Target, a CheW-like domain-containing protein from Cyanobacteriota: MNQNSPPVGEKFLRFQLGEEGIALLPLNVIKQVMQVSVAEILTVPQMPACVLGIYNWRGEMLWMVDIGKFMGFPDLTTSVTDNVMAIAIQVQEQYLGIVVQQINDIELHDLNQINMPSLGLFSPEILPYLEGYLIGADKEVLMVLNGEAIAQAPLWQLNR

Starting design, a 93-residue minibinder: MKEELLEKIKEYRELAKKYNKKEAIKKIFEFIKELIEELLEKFKNKEVEKLKKWFDKVYDLYFGKNVKMTKMSYQIIVETYANILEEIIEKNE

A model of the two together, with the target as the first chain:
């Protein structure tokens, strides 16, 4: 019987932010990956452009944020769509909808290999919202997102 | 008159700092509804009409469709309303 044990590590969902950003979220904070009709998102006035609005998710208000736009990645300009891809994540006792360009695959990564992010590699718009980064098999940079940092970002707390 | 409306915003902000149960949310939403109606009567203002339309949708989502309001949602919605209403009152006579 030739059966390999999986390597030590955690499962991550890989997804795209804009054209060039590649991001990861730990699978253990993800509650659902879903396609959502834009018409079902209730826009909220005076929120930053990255905040799409409120979605009725399982009888609960879920805030939907275009995470690529929030972090300063260019939009896909060819995308005129009635639907968006979203990742519902749990942050402590609350939920947040991460709207993304494209959902890729599930990957295993060793937590001990996550590198500390730096201004030399990441812009000030990105850096506060990273747990760190990894280097993929094809030498690509994989941004490990920090859901708590995103949920506590200033964009949710309007200035007076 | 303007001072009276701004005082109502202060009351609203104090009430809105609490998140505990559905009764508090209902009280906040009724306060907002009354204030928006008052502003519509006093000011013929496109911004107030737009705010009412948006508020009616949030109201229906919570009370009509029985969608649960999380702590995060409560805090954002309540602060957003306070800021918009205050701006409208400050800009209008």

The site includes the target's loop from Leu42 to Met47, strand residues such as Ile54, Met61, Trp63 and Gln94, and the region around Trp156 and Leu158. The binder meets it with helices 3 and 4 and the loop between them. All structures and outcomes here are computed, not measured. Each candidate adds swaps to the current lead, initially the starting design.

Q: What does K68M/S73H do to the predicted strength of the complex?

A: It weakens it greatly, and no reliable pose emerges. In the lead, binder loop residue Lys68 forms backbone hydrogen bonds with target Gly59 and Met61, while Ser73 in helix 4 hydrogen-bonds to target Trp63. Methionine keeps the same backbone groups, so histidine crowding the serine's space is a plausible cause, though the swaps are not separated.

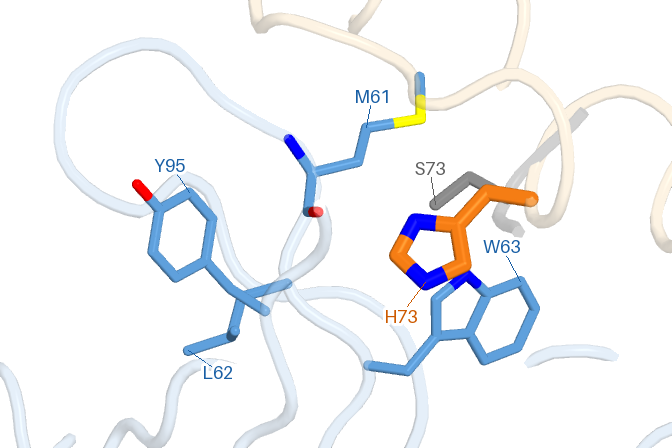
S73H laid onto the earlier pose near target Met61 and Trp63, with the old side chain gray, the new one orange and target residues blue. Dashes in these pictures mark polar contacts in a single prediction; the text follows the consensus of the predictions, so the two can differ.

Q: My colleague expects K57F/L61N to bind more poorly than the current lead. Do the predictions agree?

A: Yes, by a wide margin, and the binder cannot be placed with confidence. In the lead's helix 3, Lys57 rests against target Leu42, and Leu61 against target Met61. A rigid ring may fit poorly where lysine could bend, and polar asparagine is a less natural partner for methionine.

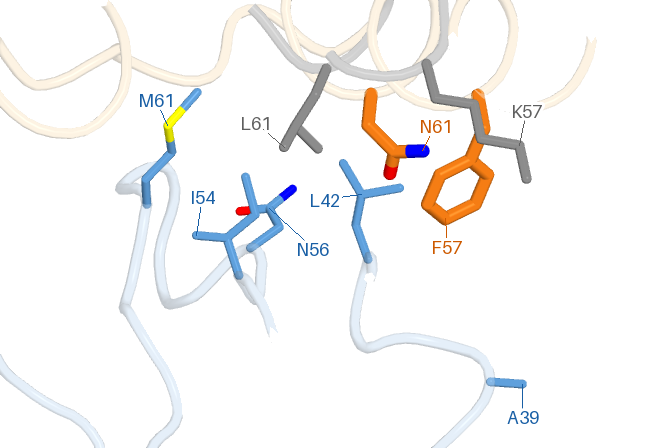
K57F and L61N with target Leu42, Asn56 and Met61.

Q: True or false: R13Q/M72S/E87L is predicted to cost the binder some binding.

A: True. In helix 4, Met72 lies against target Trp156, with a backbone hydrogen bond to target Gln94; the small serine holds neither contact. Leu87 cannot make Glu87's hydrogen bond to target Gln46, and binder Trp54 loses its bond to the target's Thr43 backbone. Position 13, in helix 1, stays clear of the target. New contacts elsewhere apparently do not compensate.

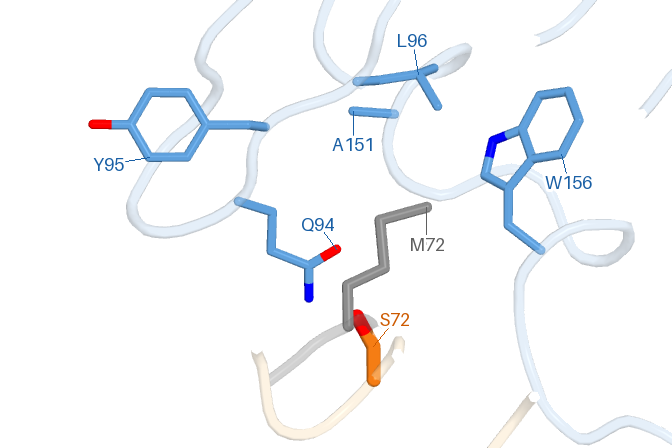
M72S with target Gln94 and Trp156.

Q: Is R13Y/I76V predicted to be a stronger binder than the current lead?

A: No, weaker. Ile76 in helix 4 reaches target Met47, Trp63 and Trp156. Valine, one carbon smaller, keeps the tryptophans but loses Met47, which binder Thr80 picks up. Binder Met72 also loses its hydrogen bond. Since Tyr13 makes no lasting contact, looser filling of this hydrophobic patch is the likelier explanation.

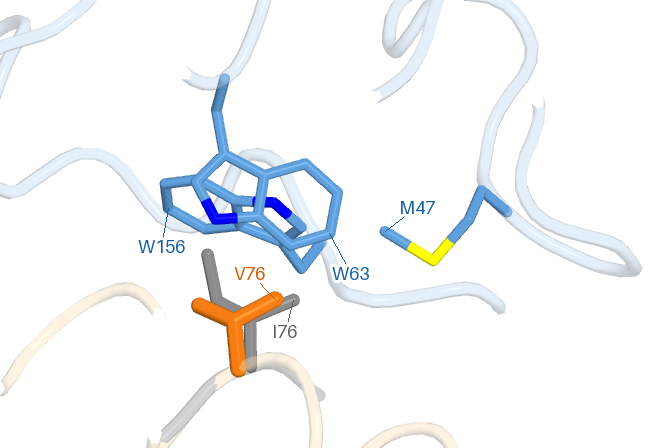
I76V with target Met47, Trp63 and Trp156.

Q: How does W54F/M72F affect the modelled strength of the complex?

A: It strengthens it greatly, and this candidate becomes the lead. In helix 3, Phe54 gives up tryptophan's hydrogen bond to the target's Thr43 backbone but adds target Leu42 to its contacts with Val44 and Pro45. Phe72 trades the backbone bond to target Gln94 for packing against Trp63, Gln94 and Trp156. Both rings seem well matched to these largely nonpolar surfaces, though their separate contributions are unknown.

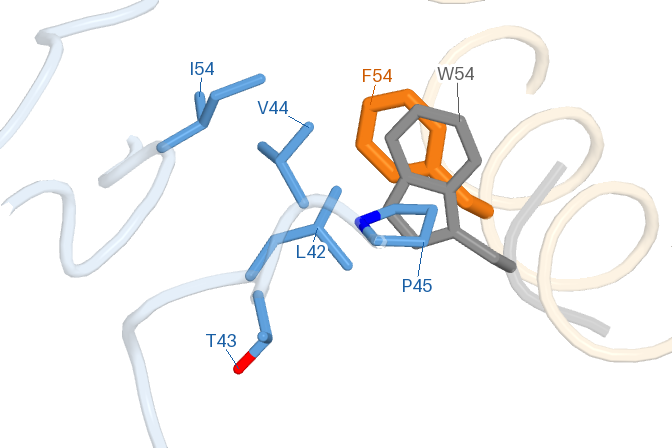
W54F with target Leu42, Thr43, Val44 and Pro45.

Q: Would R13Q/E87D bind more poorly than the current lead, as my colleague thinks?

A: Yes, far more poorly in the prediction. Binder Arg13 now sits near target Arg160, and glutamine removes that pairing of like charges. Glu87 only grazes target Gln46, and the shorter Asp87 grazes Gln46 and Arg160. These contacts do not explain so large a loss.

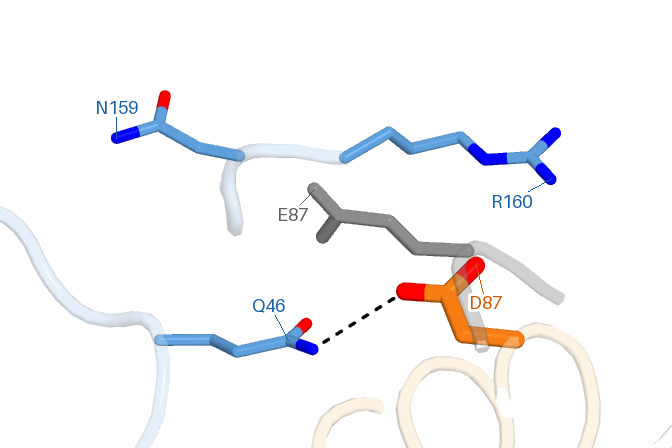
E87D with target Gln46, Asn159 and Arg160.

Q: True or false: I77R/T80V/E87S would lower the predicted binding.

A: True, sharply, and no dependable pose is found. All three swaps lie in helix 4. The lead's Thr80 and Glu87 touch the target only lightly, whereas Ile77 nestles against target Ile54 and Trp63. Forcing a long, charged arginine into that hydrophobic spot is the most likely problem.

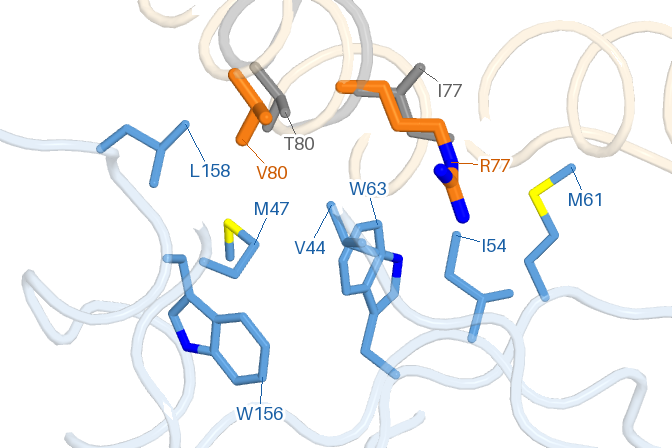
I77R and T80V laid onto the earlier pose, with target Val44, Met47, Ile54 and Trp63.

Q: Is R13H/F54P expected to bind more strongly than the current lead?

A: No, much more weakly. Binder Phe54 covers target Leu42, Val44 and Pro45, while proline merely brushes Thr43 and Pro45. Lacking a backbone NH, proline may also disturb helix 3. Binder Leu51 and Leu61 gain contacts, but Phe72 loses target Gln94, and His13 has no regular partner.

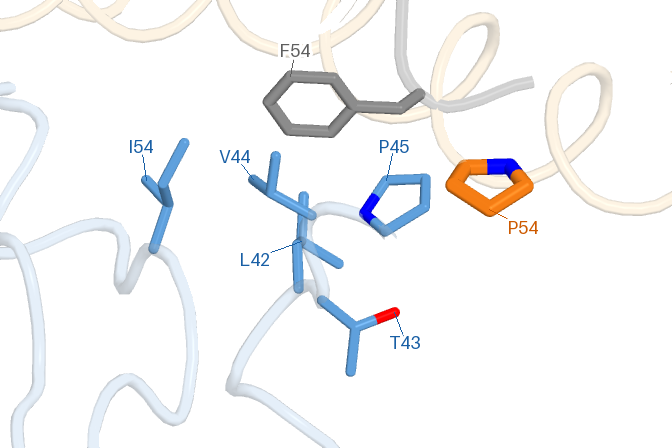
F54P with target Leu42, Thr43, Val44 and Pro45.

Q: What does L51D/T70V do to the computed strength of the complex?

A: It weakens it severely, leaving the pose uncertain. In the current lead, binder loop residue Thr70 hydrogen-bonds to target Gln94, which valine's side chain cannot do. Leu51 has no consistent target contact, but aspartate is a poor helix former and could unsettle helix 3. Either swap may be responsible.

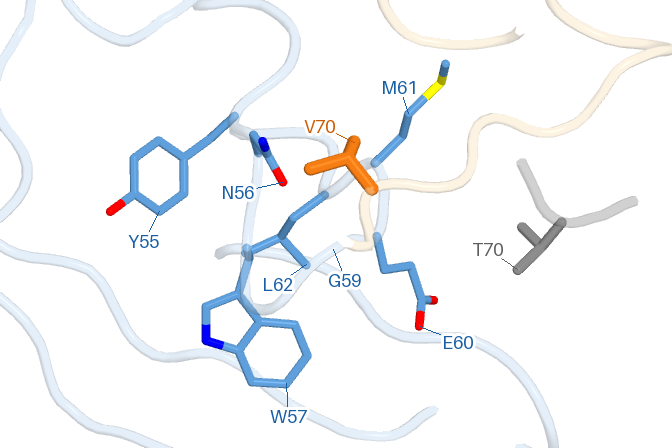
T70V laid onto the earlier pose, with target Gly59, Glu60 and Met61.

Q: My colleague suspects that E47A/F72I binds more poorly than the current lead. What is your opinion?

A: The prediction backs your colleague, and the drop is large. Binder Ile72 keeps target Gln94 but loses both Trp63 and Trp156, while Ala47 in helix 3 gives up only a faint contact with target Gln46. Being hydrophobic seems insufficient at position 72, where a branched side chain lacks the ring's reach and flat face.

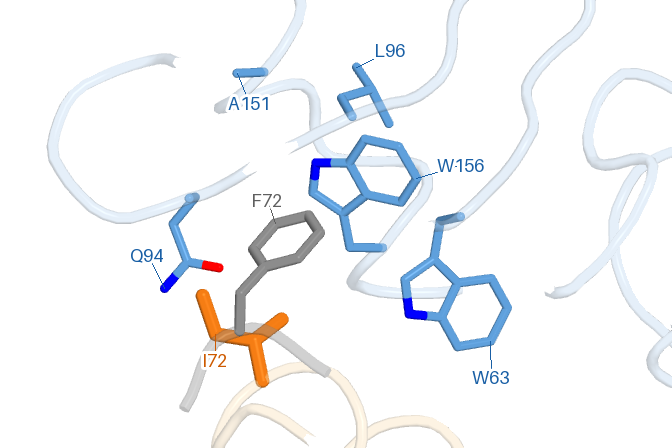
F72I with target Trp63, Gln94 and Trp156.

Q: True or false: K18V/Q75N/I84T costs the binder some of its modelled binding.

A: False; it is predicted to gain binding and becomes the lead. Binder positions 18, in a loop, and 75, in helix 4, stay off the target before and after. Thr84, further along that helix, keeps target Gln46 but lets go of Pro45. Binder Thr80 now meets Pro45, and Glu79 meets target Leu158. The smaller residue at 84 may let the helix settle better, but no swap is isolated.

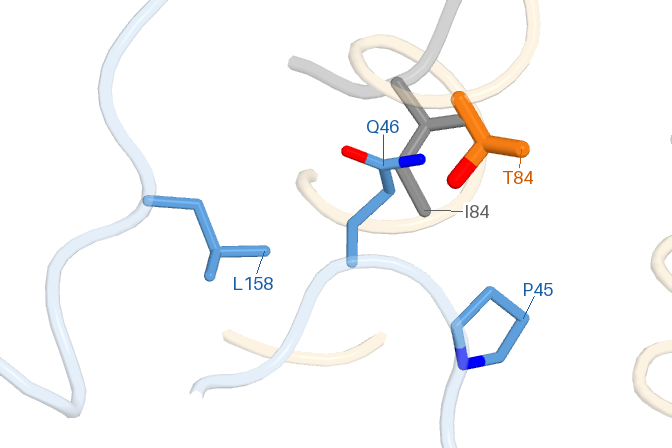
I84T with target Pro45, Gln46 and Leu158.

Q: Is E79K/T80V a stronger predicted binder than the current lead?

A: Yes, stronger, and it takes over as lead. Binder Lys79 retains glutamate's contact with target Leu158 and adds hydrogen bonds to Asn159 and the Gln157 backbone, suiting a long side chain with a donor at its tip. Val80 meets target Val44 and Pro45 as threonine did, but without a polar hydroxyl. Binder Phe54 also gains target Ile54, and Ile76 gains Leu158. Valine's presence here suggests that T80V was not the main trouble in I77R/T80V/E87S.

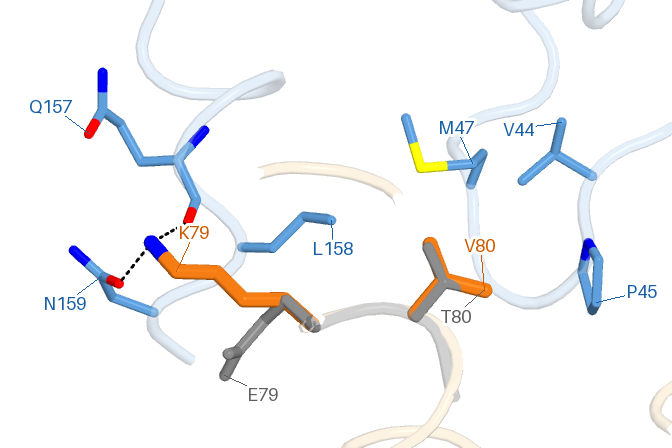
E79K and T80V with target Val44, Pro45, Gln157, Leu158 and Asn159.

Q: What effect does Y62V/V80Q have on predicted binding strength?

A: It lowers it greatly. Binder Gln80 hydrogen-bonds to the backbone of target Pro45 and Gln46 and touches Met47, but leaves Val44. Binder Ile76 and Asn83 lose target Leu158, and Phe54 loses target Ile54. Position 62 in helix 3 only skims target Met61 either way. The longer glutamine may disturb the surrounding fit by more than its bonds repay.

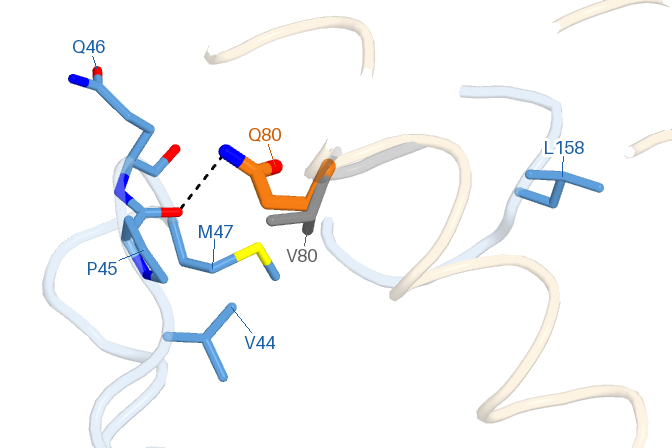
V80Q with target Val44, Pro45, Gln46 and Met47.

Q: Is it true, as my colleague thinks, that K57R/M69R binds more poorly than the current lead?

A: Yes, the predicted loss is large. Binder Arg57 lies against target Leu42 just as lysine does. In the loop, however, Arg69 abandons Met69's contact with target Met61, and binder Val67 loses target Asn56 and Glu60. Binder Leu61 and Tyr62 close on Met61 instead. Replacing a nonpolar side chain with a charged one probably unseats the loop.

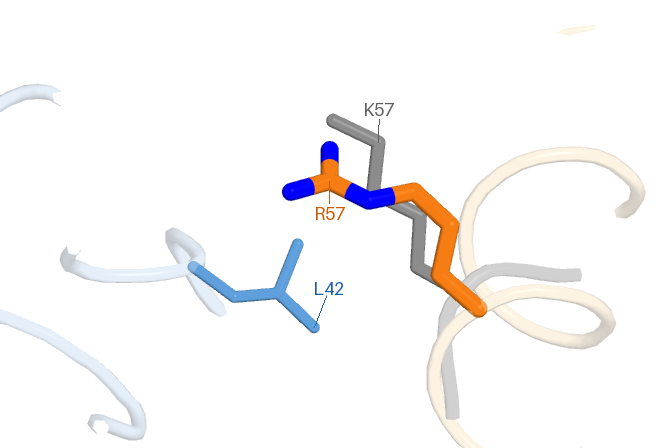
K57R with target Leu42.

Q: True or false: F54M/E87M would cost some binding in the model.

A: True. Binder Phe54 spans target Leu42, Val44, Pro45 and Ile54, while methionine holds only Pro45. Met87 touches target Gln46 but lacks the hydrogen bond that Glu87 makes in this lead. Binder Leu51 and Leu61 gain contacts, apparently too little to replace the ring and the bond.

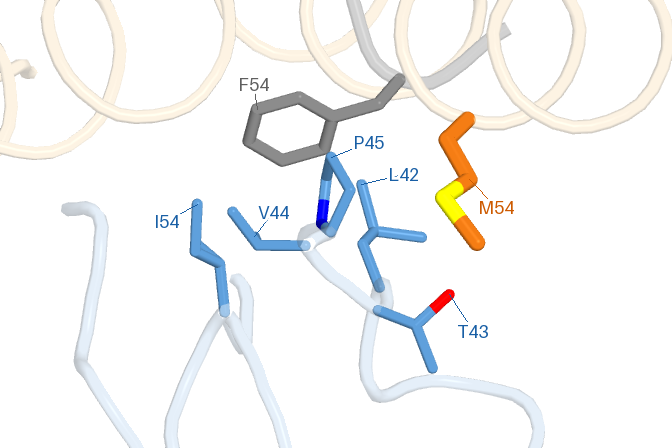
F54M with target Leu42, Val44, Pro45 and Ile54.

Q: Is I77R/K79R/N83F computed to be a stronger binder than the current lead?

A: No, far weaker, with no trustworthy pose. Arginine again replaces binder Ile77 beside target Ile54 and Trp63. Phe83's side chain cannot reproduce Asn83's hydrogen bond to the target's Leu158 backbone, and Arg79 may not match lysine's bonding geometry. Both candidates with Arg77 lack a clear pose, which casts suspicion on it without isolating it.

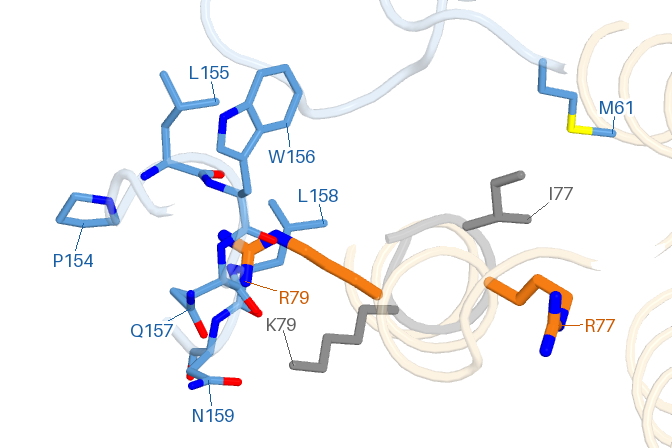
I77R and K79R laid onto the earlier pose, with target Met61, Trp156, Gln157, Leu158 and Asn159.

Q: What does F54M/V67L/E87Y do to the expected strength of the complex?

A: It weakens it greatly. Binder Met54 reaches only target Thr43 and Pro45, Tyr87 loses glutamate's hydrogen bond to target Gln46, and Ile76 slips off target Leu158. Leu67 keeps all of valine's target partners: Asn56, Gly59, Glu60 and Met61. The contacts do not show whether Leu67 or Tyr87 makes the loss steeper than with F54M/E87M.

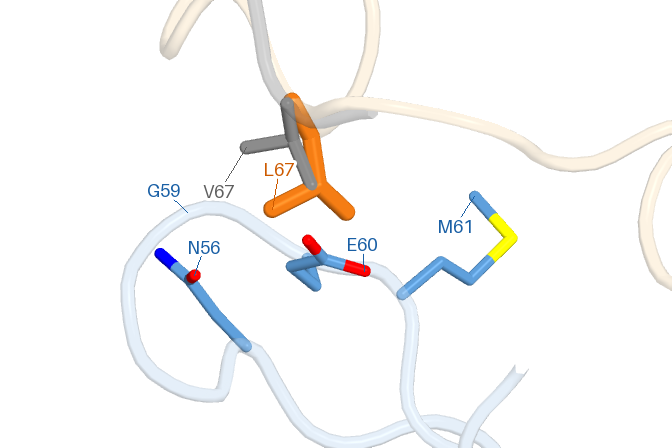
V67L with target Asn56, Gly59, Glu60 and Met61.

Q: My colleague believes S73E/I76V binds more poorly than the current lead. Do you agree?

A: Yes, it is predicted to be much weaker. Binder Glu73 presses against target Met61 and Trp63 without serine's hydrogen bond, placing a charge on a nonpolar surface. Val76 loses target Met47 and Leu158, and binder Asn83 and Glu87 lose their hydrogen bonds. Helix 4 seems to sit less well with position 73 enlarged and position 76 trimmed.

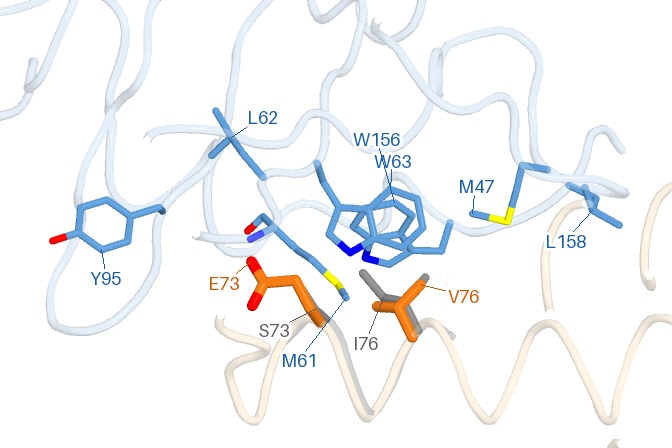
S73E and I76V with target Met47, Met61, Trp63, Trp156 and Leu158.

The best design overall carries W54F/M72F, K18V/Q75N/I84T and E79K/T80V. It has a confidently modelled interface and is predicted to bind far better than the start.

Final sequence: MKEELLEKIKEYRELAKVYNKKEAIKKIFEFIKELIEELLEKFKNKEVEKLKKFFDKVYDLYFGKNVKMTKFSYNIIVKVYANTLEEIIEKNE

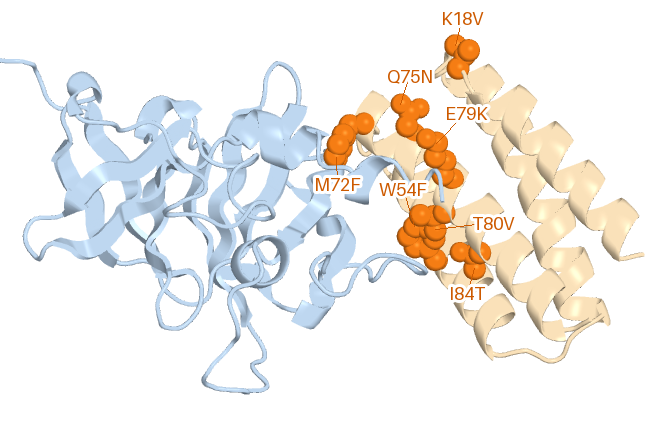
The whole final complex, with the target pale blue, the binder pale orange and side chains that differ from the start as orange spheres.

Q: What does this target want from a binder?

A: Swaps always come in groups here, so preferences at single positions are inferences. The predictions favor well-fitted hydrophobic side chains: binder Phe54 over target Leu42, Val44, Pro45 and Ile54, and binder Phe72 against target Trp63 and Trp156. Between them, binder Ile76, Ile77 and a compact Val80 fill out the interface, with a small Ser73 bonding to target Trp63.

They also favor keeping the binder loop from Val67 to Thr70, with its backbone bonds to target Gly59 and Met61 and a nonpolar Met69. Polar groups suit the edge, where binder Lys79 and Asn83 bond to target residues 157 to 159, and binder Thr84 and Glu87 meet target Gln46.

The predictions argue against charge at binder positions 69, 73 and 77, bulk at 73 and 80, a shorter side chain at 76, and giving up either phenylalanine. An extra hydrogen bond seems a poor trade when it disturbs the surrounding packing.